# Side-chain edits in an antibody Fv modelled against a bacterial helix-turn-helix protein

A tryptophan on a short strand was the most distinctive residue of the site, offering both a broad aromatic face and a hydrogen-bond donor. It belonged to the target, a bacterial helix-turn-helix domain-containing protein, and the binder was an antibody Fv. All structures and binding effects described here were inferred by computation, and none was observed experimentally.

Target sequence: MAVPKVVFTLKEVAEYLNVHPDTIRRYVKRGELPAFKIGTDWRFNKESIDRWRKAQEERCHRALRSGRRLPKAESQKPKRRPTSG

Starting Fv: VH: QVQLQQSGAELVKPGASVKLSCKASGYSSTYIYMHWVKQRPGQGLEWIGEIFLEYDTTNYNQIFEGKATLTVDKSSTTAYLQLSSLTSEDSAVYYCARGVNPPLGMNYWGQGTSVTVSS VL: DIVMTQSPSSLTVTAGEKVTMTCKSSQSLYDSELEEDSVTWYQQIPGQPPKLLIYWASTRASGVPDRFTGSGSGTDFTLTISSVQAEDLAVYYCQNYLKPPLTFGVGTKLELK

Folding the sequences together gives this model.
């Protein structure tokens, strides 16, 4: 019996929302997408992802009705990476 | 805006237990880890543990296992630290702390609760 | 457990001087999922609770002055104050924020001459 997926990894959130993982990282780092941790791994509850998505859709819909410009998906500066080694 | 209000100072006898509280108010994220930190007079910070309010799960620093018990009352958004079998080594200020989102560090701190264990 | 080793234990400086303090972890603090080094820095002014200064090794928390700079990666991290002010007199702590136990270093005390 398959168990319904209710907890996602960061990559699974990106697949679920059809966006690049760097987009998810950015929203987590800005405090906009809630995350919790199991061991060293970040996890996302499906309900929280869906609530966040609905809030983004409402913001977009509200902005279009008012004629207000939406914030763009931000262009990325290269983020700092630790050197391997 | 998140605010953490801690319970008042405690003067207790060796061997007793004490239960400290930390009430969160204001803005609240979906995921809350409440951390507890001990600081003895003139000493550094010691991480006691954390409780994840969503699932009531805990992680303890092993040196506090058996000494500290973390609980939460979700209806009042109040976290508790219970210290058992008190000795003079438990005399310290105890802080609660949390972040706006768990990955971003602990940016909200309570004012601290002083516990004095004296005979 | 990840051990956080801070040095020096104390610094005595004059106002306007540049100070540098270090924090070394016994294991890498790199979070491969977020692609950040998960170390935090705190300032504790005497009689006050700690205040978050830096997270992810180099990101300043809201309201933290530009003179505070975090740097480093992996196991070696540095906090720099470019021009020390009187209000910077405090103890500075680094913390493993990668995985429990979320251990602190013992702190570096900053004093004015």
């Amino acid at each position: 019996m398959a168990v319904p997926k209710v907890v996602f990894t960061l990559k699974e959130v990106a697949e679920y929302l059809n966006v690049h993982p760097d987009t998810i990282r950015r929203y987590v780092k800005r405090g906009e997408l809630p995350a919790f941790k199991i061991g060293t791994d970040w996890r996302f509850n499906k309900e929280s992802i869906d609530r966040w998505r609905k809030a983004q859709e409402e913001r977009c819909h509200r902005a279009l009705r008012s004629g207000r410009r939406l914030p763009k998906a931000e262009s990325q500066k290269p983020k700092r990476r630790p050197t391997s080694g | 805006q998140v605010q953490l209000q801690q319970s008042g100072a405690e003067l207790v006898k060796p061997g007793a237990s004490v239960k400290l509280s930390c009430k969160a108010s204001g803005y609240s994220s979906t995921y809350i880890y409440m951390h507890w930190v001990k600081q003895r007079p003139g000493q550094g910070l010691e991480w006691i543990g954390e409780i994840f309010l969503e699932y009531d799960t805990t992680n303890y620093n092993q040196i506090f296992e058996g000494k500290a018990t973390l609980t939460v009352d979700k209806s009042s958004t109040t976290a508790y630290l219970q210290l058992s079998s008190l000795t003079s080594e438990d005399s310290a200020v105890y802080y609660c702390a949390r972040g706006v989102n768990p990955p971003l560090g602990m940016n909200y701190w309570g004012q601290g609760t002083s516990v004095t264990v004296s005979s | 457990d990840i051990v956080m080793t801070q040095s020096p234990s104390s610094l005595t400086v004059t106002a306007g001087e540049k100070v540098t303090m270090t924090c070394k972890s016994s294991q890498s603090l790199y979070d491969s999922e977020l692609e950040e080094d998960s170390v935090t820095w705190y300032q504790q002014i005497p009689g006050q609770p700690p205040k978050l200064l830096i997270y992810w090794a180099s990101t300043r928390a809201s309201g933290v002055p530009d003179r505070f700079t975090g740097s480093g990666s992996g196991t070696d991290f540095t906090l720099t104050i470019s021009s020390v002010q009187a209000e910077d007199l405090a103890v500075y702590y680094c913390q493993n924020y990668l995985k429990p136990p979320l251990t602190f270093g013992v702190g570096t005390k900053l004093e004015l001459k």

Residues are numbered sequentially along each chain, without an antibody numbering scheme. In the starting model, target Trp42 met the first light-chain loop (CDR-L1) and the third heavy-chain loop (CDR-H3). Acidic CDR-L1 residues paired with Arg25 and Lys29 on a target helix, while heavy-chain aromatics gathered around target Phe36. Each mutant was built from the best design so far, called the incumbent, and compared with it.

(1) The predicted effect of light-chain L98Y was stronger binding. Leucine at this CDR-L3 position had hydrogen-bonded through its backbone to target Lys37. Tyrosine kept that bond and also packed against target Thr40, which suggested that the larger ring reached surface the leucine had left uncovered. The pose shifted as well: heavy-chain Tyr55 met target Ala2 and Pro4, and light-chain Asp31 lost its salt bridge to Lys37, so the ring may not have accounted for the whole gain. This mutant became the incumbent.

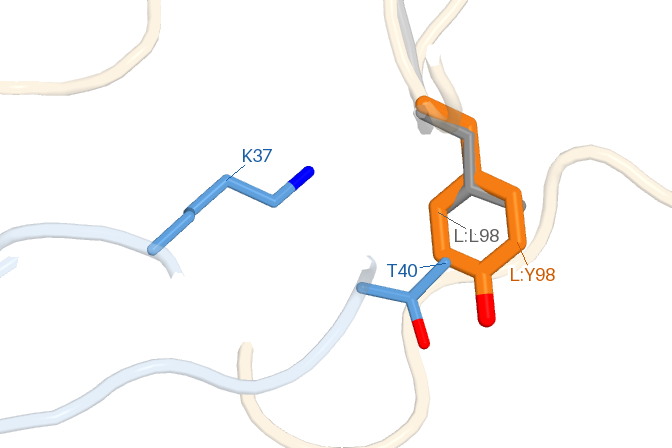
Light-chain L98Y near target Lys37 and Thr40, with the old binder laid onto the new pose, the old side chain in gray, the new one in orange and target residues in blue. In every panel, a dashed line is a polar contact in that particular model; the text counts only contacts that most of the models share.

(2) In terms of predicted binding, light-chain S62G was neither a gain nor a loss. Neither serine nor glycine at this CDR-L2 position made a lasting contact with the target. Heavy-chain Tyr55 left target Ala2 and Pro4 as the pose moved, apparently at little cost. The incumbent was retained.

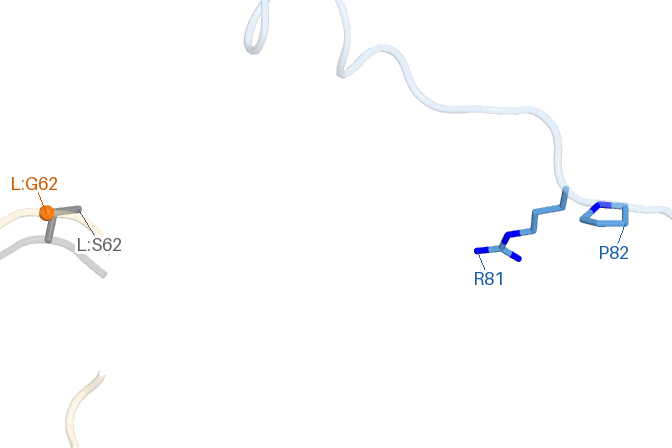
Light-chain S62G, shown with target Arg81 and Pro82.

(3) Heavy-chain Y31R was judged a loss for modelled binding. The CDR-H1 tyrosine had lain against target Pro34, Ala35 and Phe36. Arginine kept only the packing on Pro34, and although it hydrogen-bonded to target Ser48, it brought a positive charge close to target Arg51. Reduced cover of a nonpolar patch, perhaps compounded by repulsion, offered a plausible explanation, and the edit was discarded.

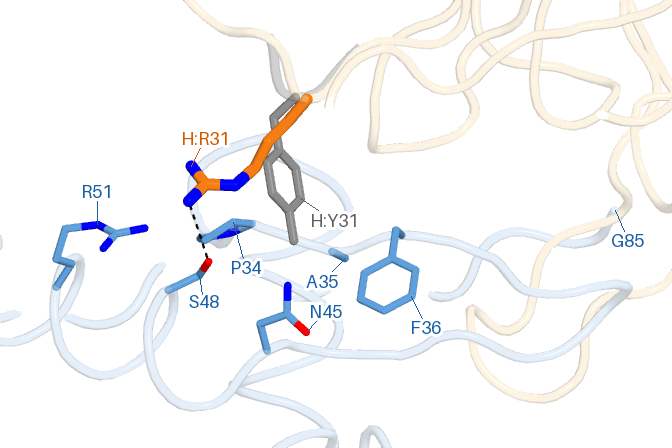
Heavy-chain Y31R among target Pro34, Ala35, Phe36, Asn45, Ser48, Arg51 and Gly85.

(4) With light-chain L34Y, engagement with the target was expected to be severely impaired. The CDR-L1 leucine had packed against both Val28 and Trp42 of the target. The mutant could not be placed on the target with any confidence, so its contacts could not be described. A space suited to a branched aliphatic side chain may have been unable to take a longer, rigid ring. Leucine stayed.

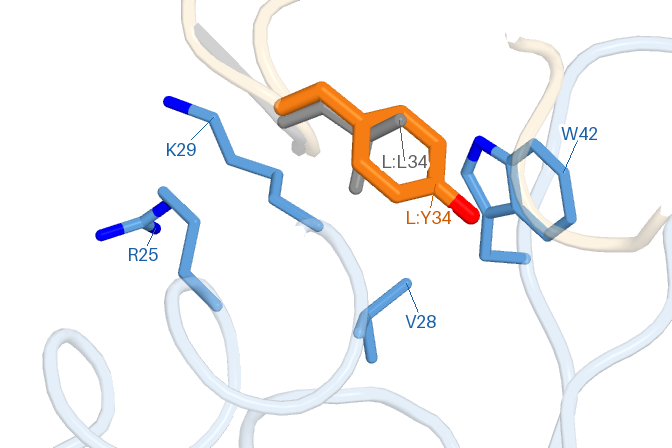
Light-chain L34Y laid onto the earlier design's pose, with target Arg25, Val28, Lys29 and Trp42.

(5) Following light-chain E33K, the Fv was predicted to bind less tightly. The CDR-L1 glutamate had sat close to the like charge of target Asp41, and lysine turned that pairing into a salt bridge while keeping the packing on target Trp42 and the backbone bond to target Arg25. However, the glutamate's hydrogen bond to the Trp42 backbone disappeared. A carboxylate can accept a bond from a backbone amide, which a lysine side chain cannot, and this anchor seemed to be worth more than the new charge pair. The edit was not kept.

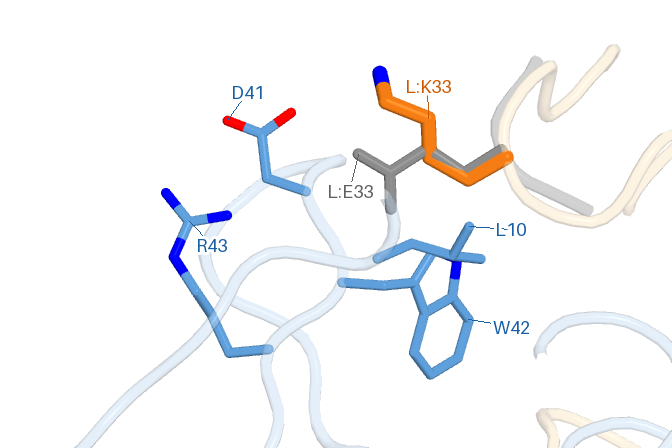
Light-chain E33K beside target Leu10, Asp41, Trp42 and Arg43.

(6) Heavy-chain N107E was predicted to leave binding neither stronger nor weaker. This CDR-H3 position had no persistent contact with the target as either asparagine or glutamate, so the added charge found no regular partner. A shift in pose parted heavy-chain Tyr55 from target Ala2, and the incumbent stood.

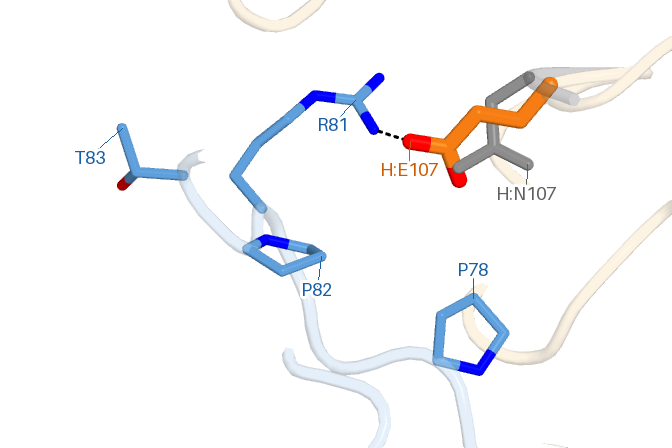
Heavy-chain N107E, shown with target Pro78, Arg81, Pro82 and Thr83.

(7) For predicted binding, heavy-chain Y31H was a step backward from the incumbent. Histidine packed on target Pro34 but lacked the tyrosine's contacts with Ala35 and Phe36. The same packing had been lost with arginine, and here no clash of charges appeared, which pointed to incomplete cover of the patch as the shared weakness. Tyrosine was retained.

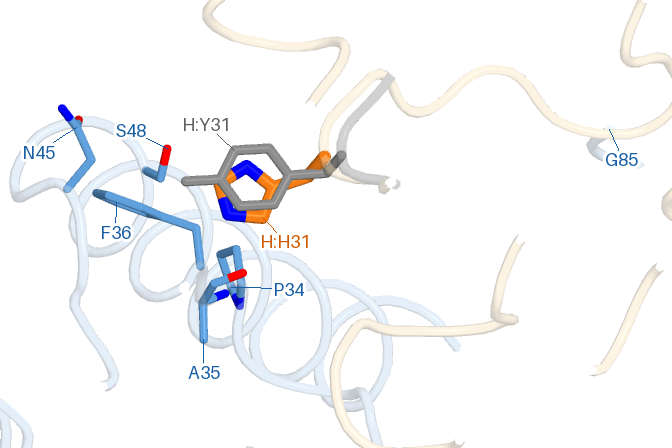
Heavy-chain Y31H among target Pro34, Ala35, Phe36, Asn45, Ser48 and Gly85.

(8) Light-chain W56Y appeared to be a non-event for modelled binding. The CDR-L2 tryptophan had packed against target Lys29, and tyrosine did the same while adding a hydrogen bond to that residue's backbone. Either ring could evidently lie along the lysine's aliphatic stem. Neither the extra bond nor some new heavy-chain packing in the shifted pose brought a clear advantage, and the incumbent was unchanged.

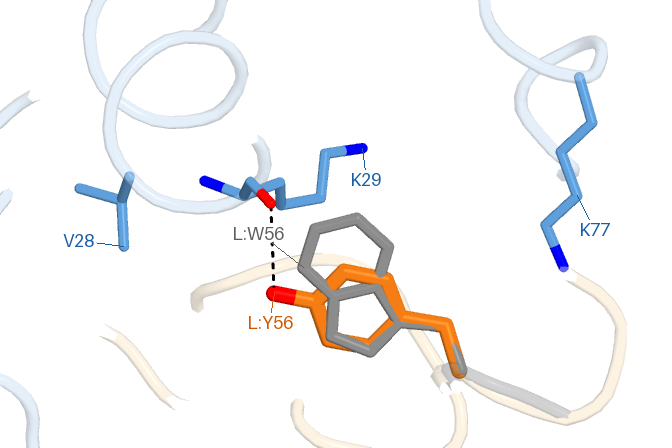
Light-chain W56Y with target Val28, Lys29 and Lys77, the old binder laid onto the new pose.

(9) If the Fv took on heavy-chain Y31F, its engagement with the target was expected to be impaired. Phenylalanine differs from tyrosine only in lacking the hydroxyl, yet in the altered pose it held none of the contacts with target Pro34, Ala35 and Phe36. An aromatic ring alone was therefore apparently insufficient. The hydroxyl may have helped to seat the ring, since this tyrosine had hydrogen-bonded to target Asn45 and Ser48 in the starting model, although those bonds were not evident in the incumbent. The edit was dropped.

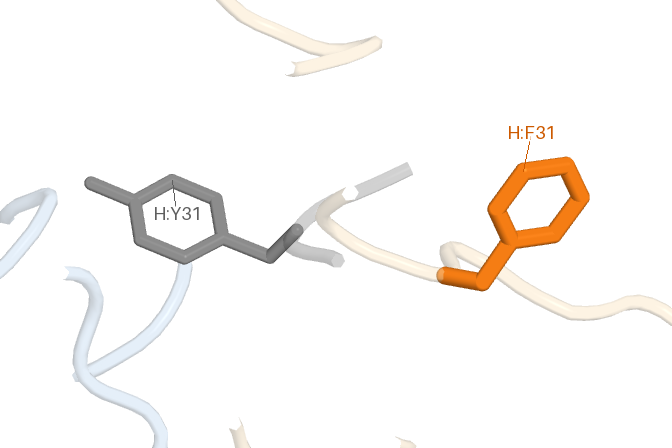
Heavy-chain Y31F, with the old binder laid onto the new pose and no target residue close enough to be drawn.

(10) After light-chain Y97A, the Fv was expected to bind more tightly. Both tyrosine and alanine at this CDR-L3 position only grazed target Lys37, so direct contacts did not explain the result. In the new pose, light-chain Leu34 extended its packing to target Arg25 and Lys29, and heavy-chain Tyr31 packed on target Ser48. Heavy-chain Tyr55 left the target's amino terminus, and heavy-chain Asn101 lost its bond to the backbone of target Ala35. Removing the bulky ring may have let neighbouring loops settle differently. The mutant, carrying L98Y and Y97A, became the incumbent.

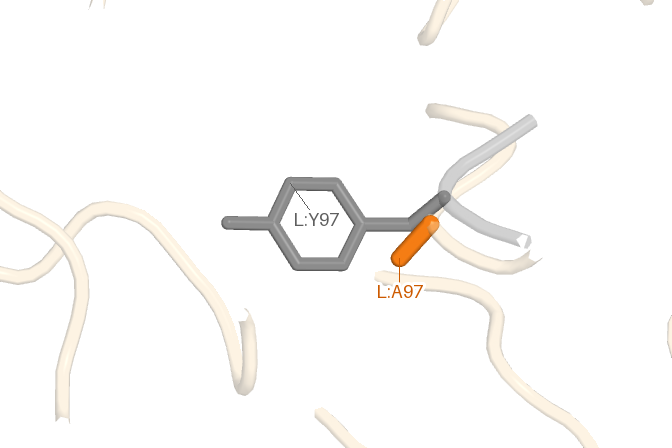
Light-chain Y97A, with no target residue close enough to be drawn.

(11) The computed consequence of heavy-chain N101Y was weaker binding. The CDR-H3 asparagine had only brushed target Gly31, Leu33, Pro34 and Ala35, whereas tyrosine packed on all of them and hydrogen-bonded to the Leu33 and Ala35 backbones. The pose moved, however, and light-chain Leu34 lost its packing on target Arg25 and Lys29, while light-chain Trp56 lost a bond to the Lys29 backbone. The richer local contact seemed to come at the expense of the light chain's hold on the helix, and the edit was set aside.

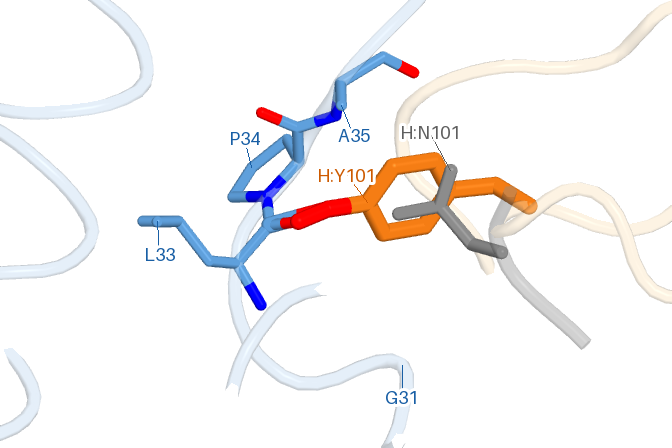
Heavy-chain N101Y against target Gly31, Leu33, Pro34 and Ala35.

(12) In terms of computed binding, heavy-chain P103G was an improvement over the incumbent. The CDR-H3 proline had packed on target Lys37 and Trp42, and glycine made no stable contact of its own. Its heavy-chain neighbours gained instead: Asn101 hydrogen-bonded to the backbone of target Val28, Pro102 packed on target Lys37, and Leu104 reached target Arg30. Light-chain Leu34 gave up a backbone bond to target Lys29. Proline restricts the backbone and glycine frees it, so the loop may have adopted a better-fitting shape. The edit joined L98Y and Y97A in the new incumbent.

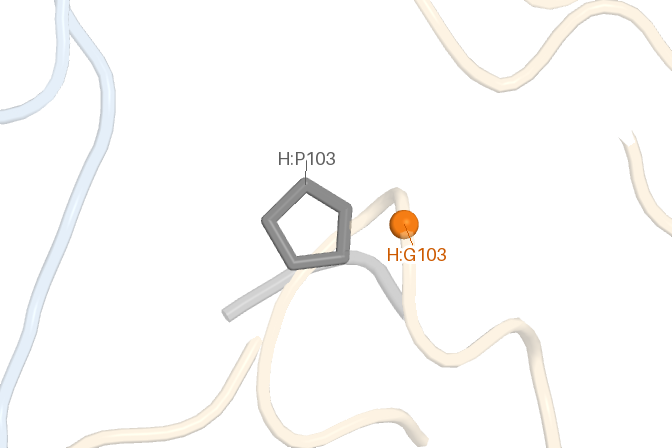
Heavy-chain P103G, with the old binder laid onto the new pose and no target residue near enough to be drawn.

(13) Heavy-chain P102S was judged to make little difference to predicted binding. This CDR-H3 proline had packed on target Lys37 and Trp42, while serine made only glancing contact with Lys37. Gains elsewhere may have compensated: heavy-chain Tyr31 hydrogen-bonded to target Ser48, heavy-chain Leu104 packed on target Lys29, and light-chain Leu34 recovered its backbone bond to that lysine. The incumbent kept its proline.

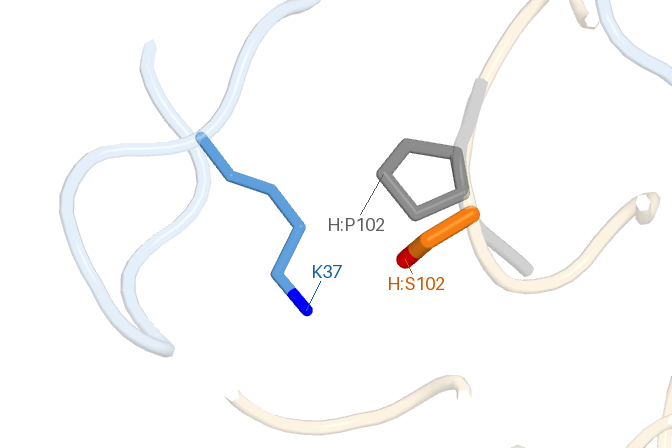
Heavy-chain P102S near target Lys37, with the old binder laid onto the new pose.

(14) With light-chain D31S, engagement with the target was predicted to suffer. The CDR-L1 aspartate had hydrogen-bonded to target Trp42, presumably at the indole NH. Serine, shorter and uncharged, scarcely reached the tryptophan, and light-chain Leu34 slipped off target Lys29. New packing on target Gly31 and Leu10 apparently did not make up for these losses, so aspartate remained.

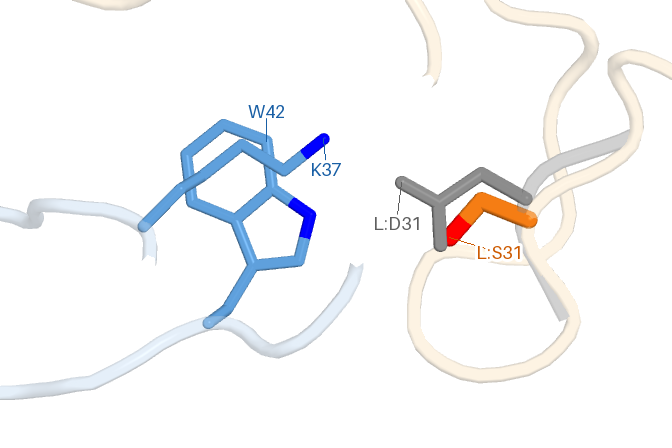
Light-chain D31S beside target Lys37 and Trp42.

(15) Following heavy-chain Y33G, the Fv was expected to bind less tightly. The CDR-H1 tyrosine had hydrogen-bonded to the backbone of target Lys37, and glycine offered no replacement. Heavy-chain Tyr31 also lost its packing on target Ala35, Phe36 and Ser48, suggesting that Tyr33 had helped to position the whole loop. The shifted pose gained contacts, including a salt bridge from heavy-chain Glu54 to target Arg51, but these seemed insufficient. The edit was not carried forward.

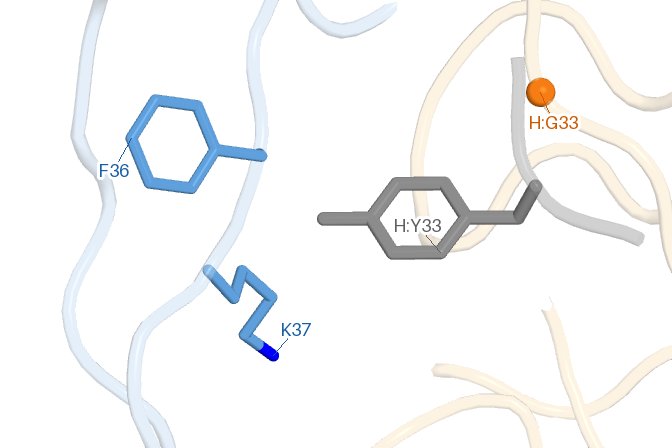
Heavy-chain Y33G near target Phe36 and Lys37.

The best design overall combined light-chain L98Y and Y97A with heavy-chain P103G. It was predicted to bind far better than the starting Fv, and its interface was modelled with confidence.

Final Fv: VH: QVQLQQSGAELVKPGASVKLSCKASGYSSTYIYMHWVKQRPGQGLEWIGEIFLEYDTTNYNQIFEGKATLTVDKSSTTAYLQLSSLTSEDSAVYYCARGVNPGLGMNYWGQGTSVTVSS VL: DIVMTQSPSSLTVTAGEKVTMTCKSSQSLYDSELEEDSVTWYQQIPGQPPKLLIYWASTRASGVPDRFTGSGSGTDFTLTISSVQAEDLAVYYCQNAYKPPLTFGVGTKLELK

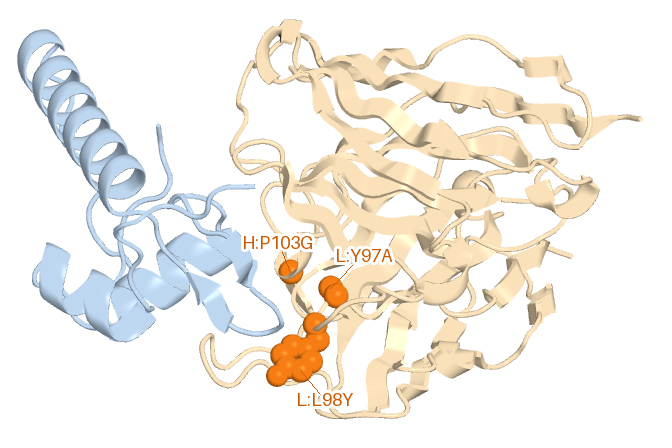
The whole final complex, with the target in pale blue, the binder in pale orange and the side chains that differ from the start as orange spheres.

Taken together, the predictions favored a close fit of CDR-L1 around target Trp42: leucine at light-chain position 34, also touching target Val28, and carboxylates at light-chain positions 31 and 33 to bond with the tryptophan and its backbone. Along the target strand and its flanking loops, they favored tyrosine at heavy-chain position 31 over Pro34, Ala35 and Phe36, at heavy-chain position 33 for the Lys37 backbone, and at light-chain position 98 against Thr40. Light-chain Glu35 and Glu36 paired with target Arg25 and Lys29, and heavy-chain Phe52 and Tyr55 packed on target Phe36, although none of these binder residues was varied.

Small residues were preferred at light-chain position 97 and heavy-chain position 103, probably because they let adjacent residues fit. The substitutions tried at light-chain positions 56 and 62 and heavy-chain positions 102 and 107 were tolerated without benefit. The predictions argued against tyrosine at light-chain position 34 or heavy-chain position 101, against shortening light-chain Asp31 or stripping heavy-chain Tyr33 of its side chain, against even conservative replacement of heavy-chain Tyr31, and against trading the hydrogen bond to the target Trp42 backbone for a salt bridge.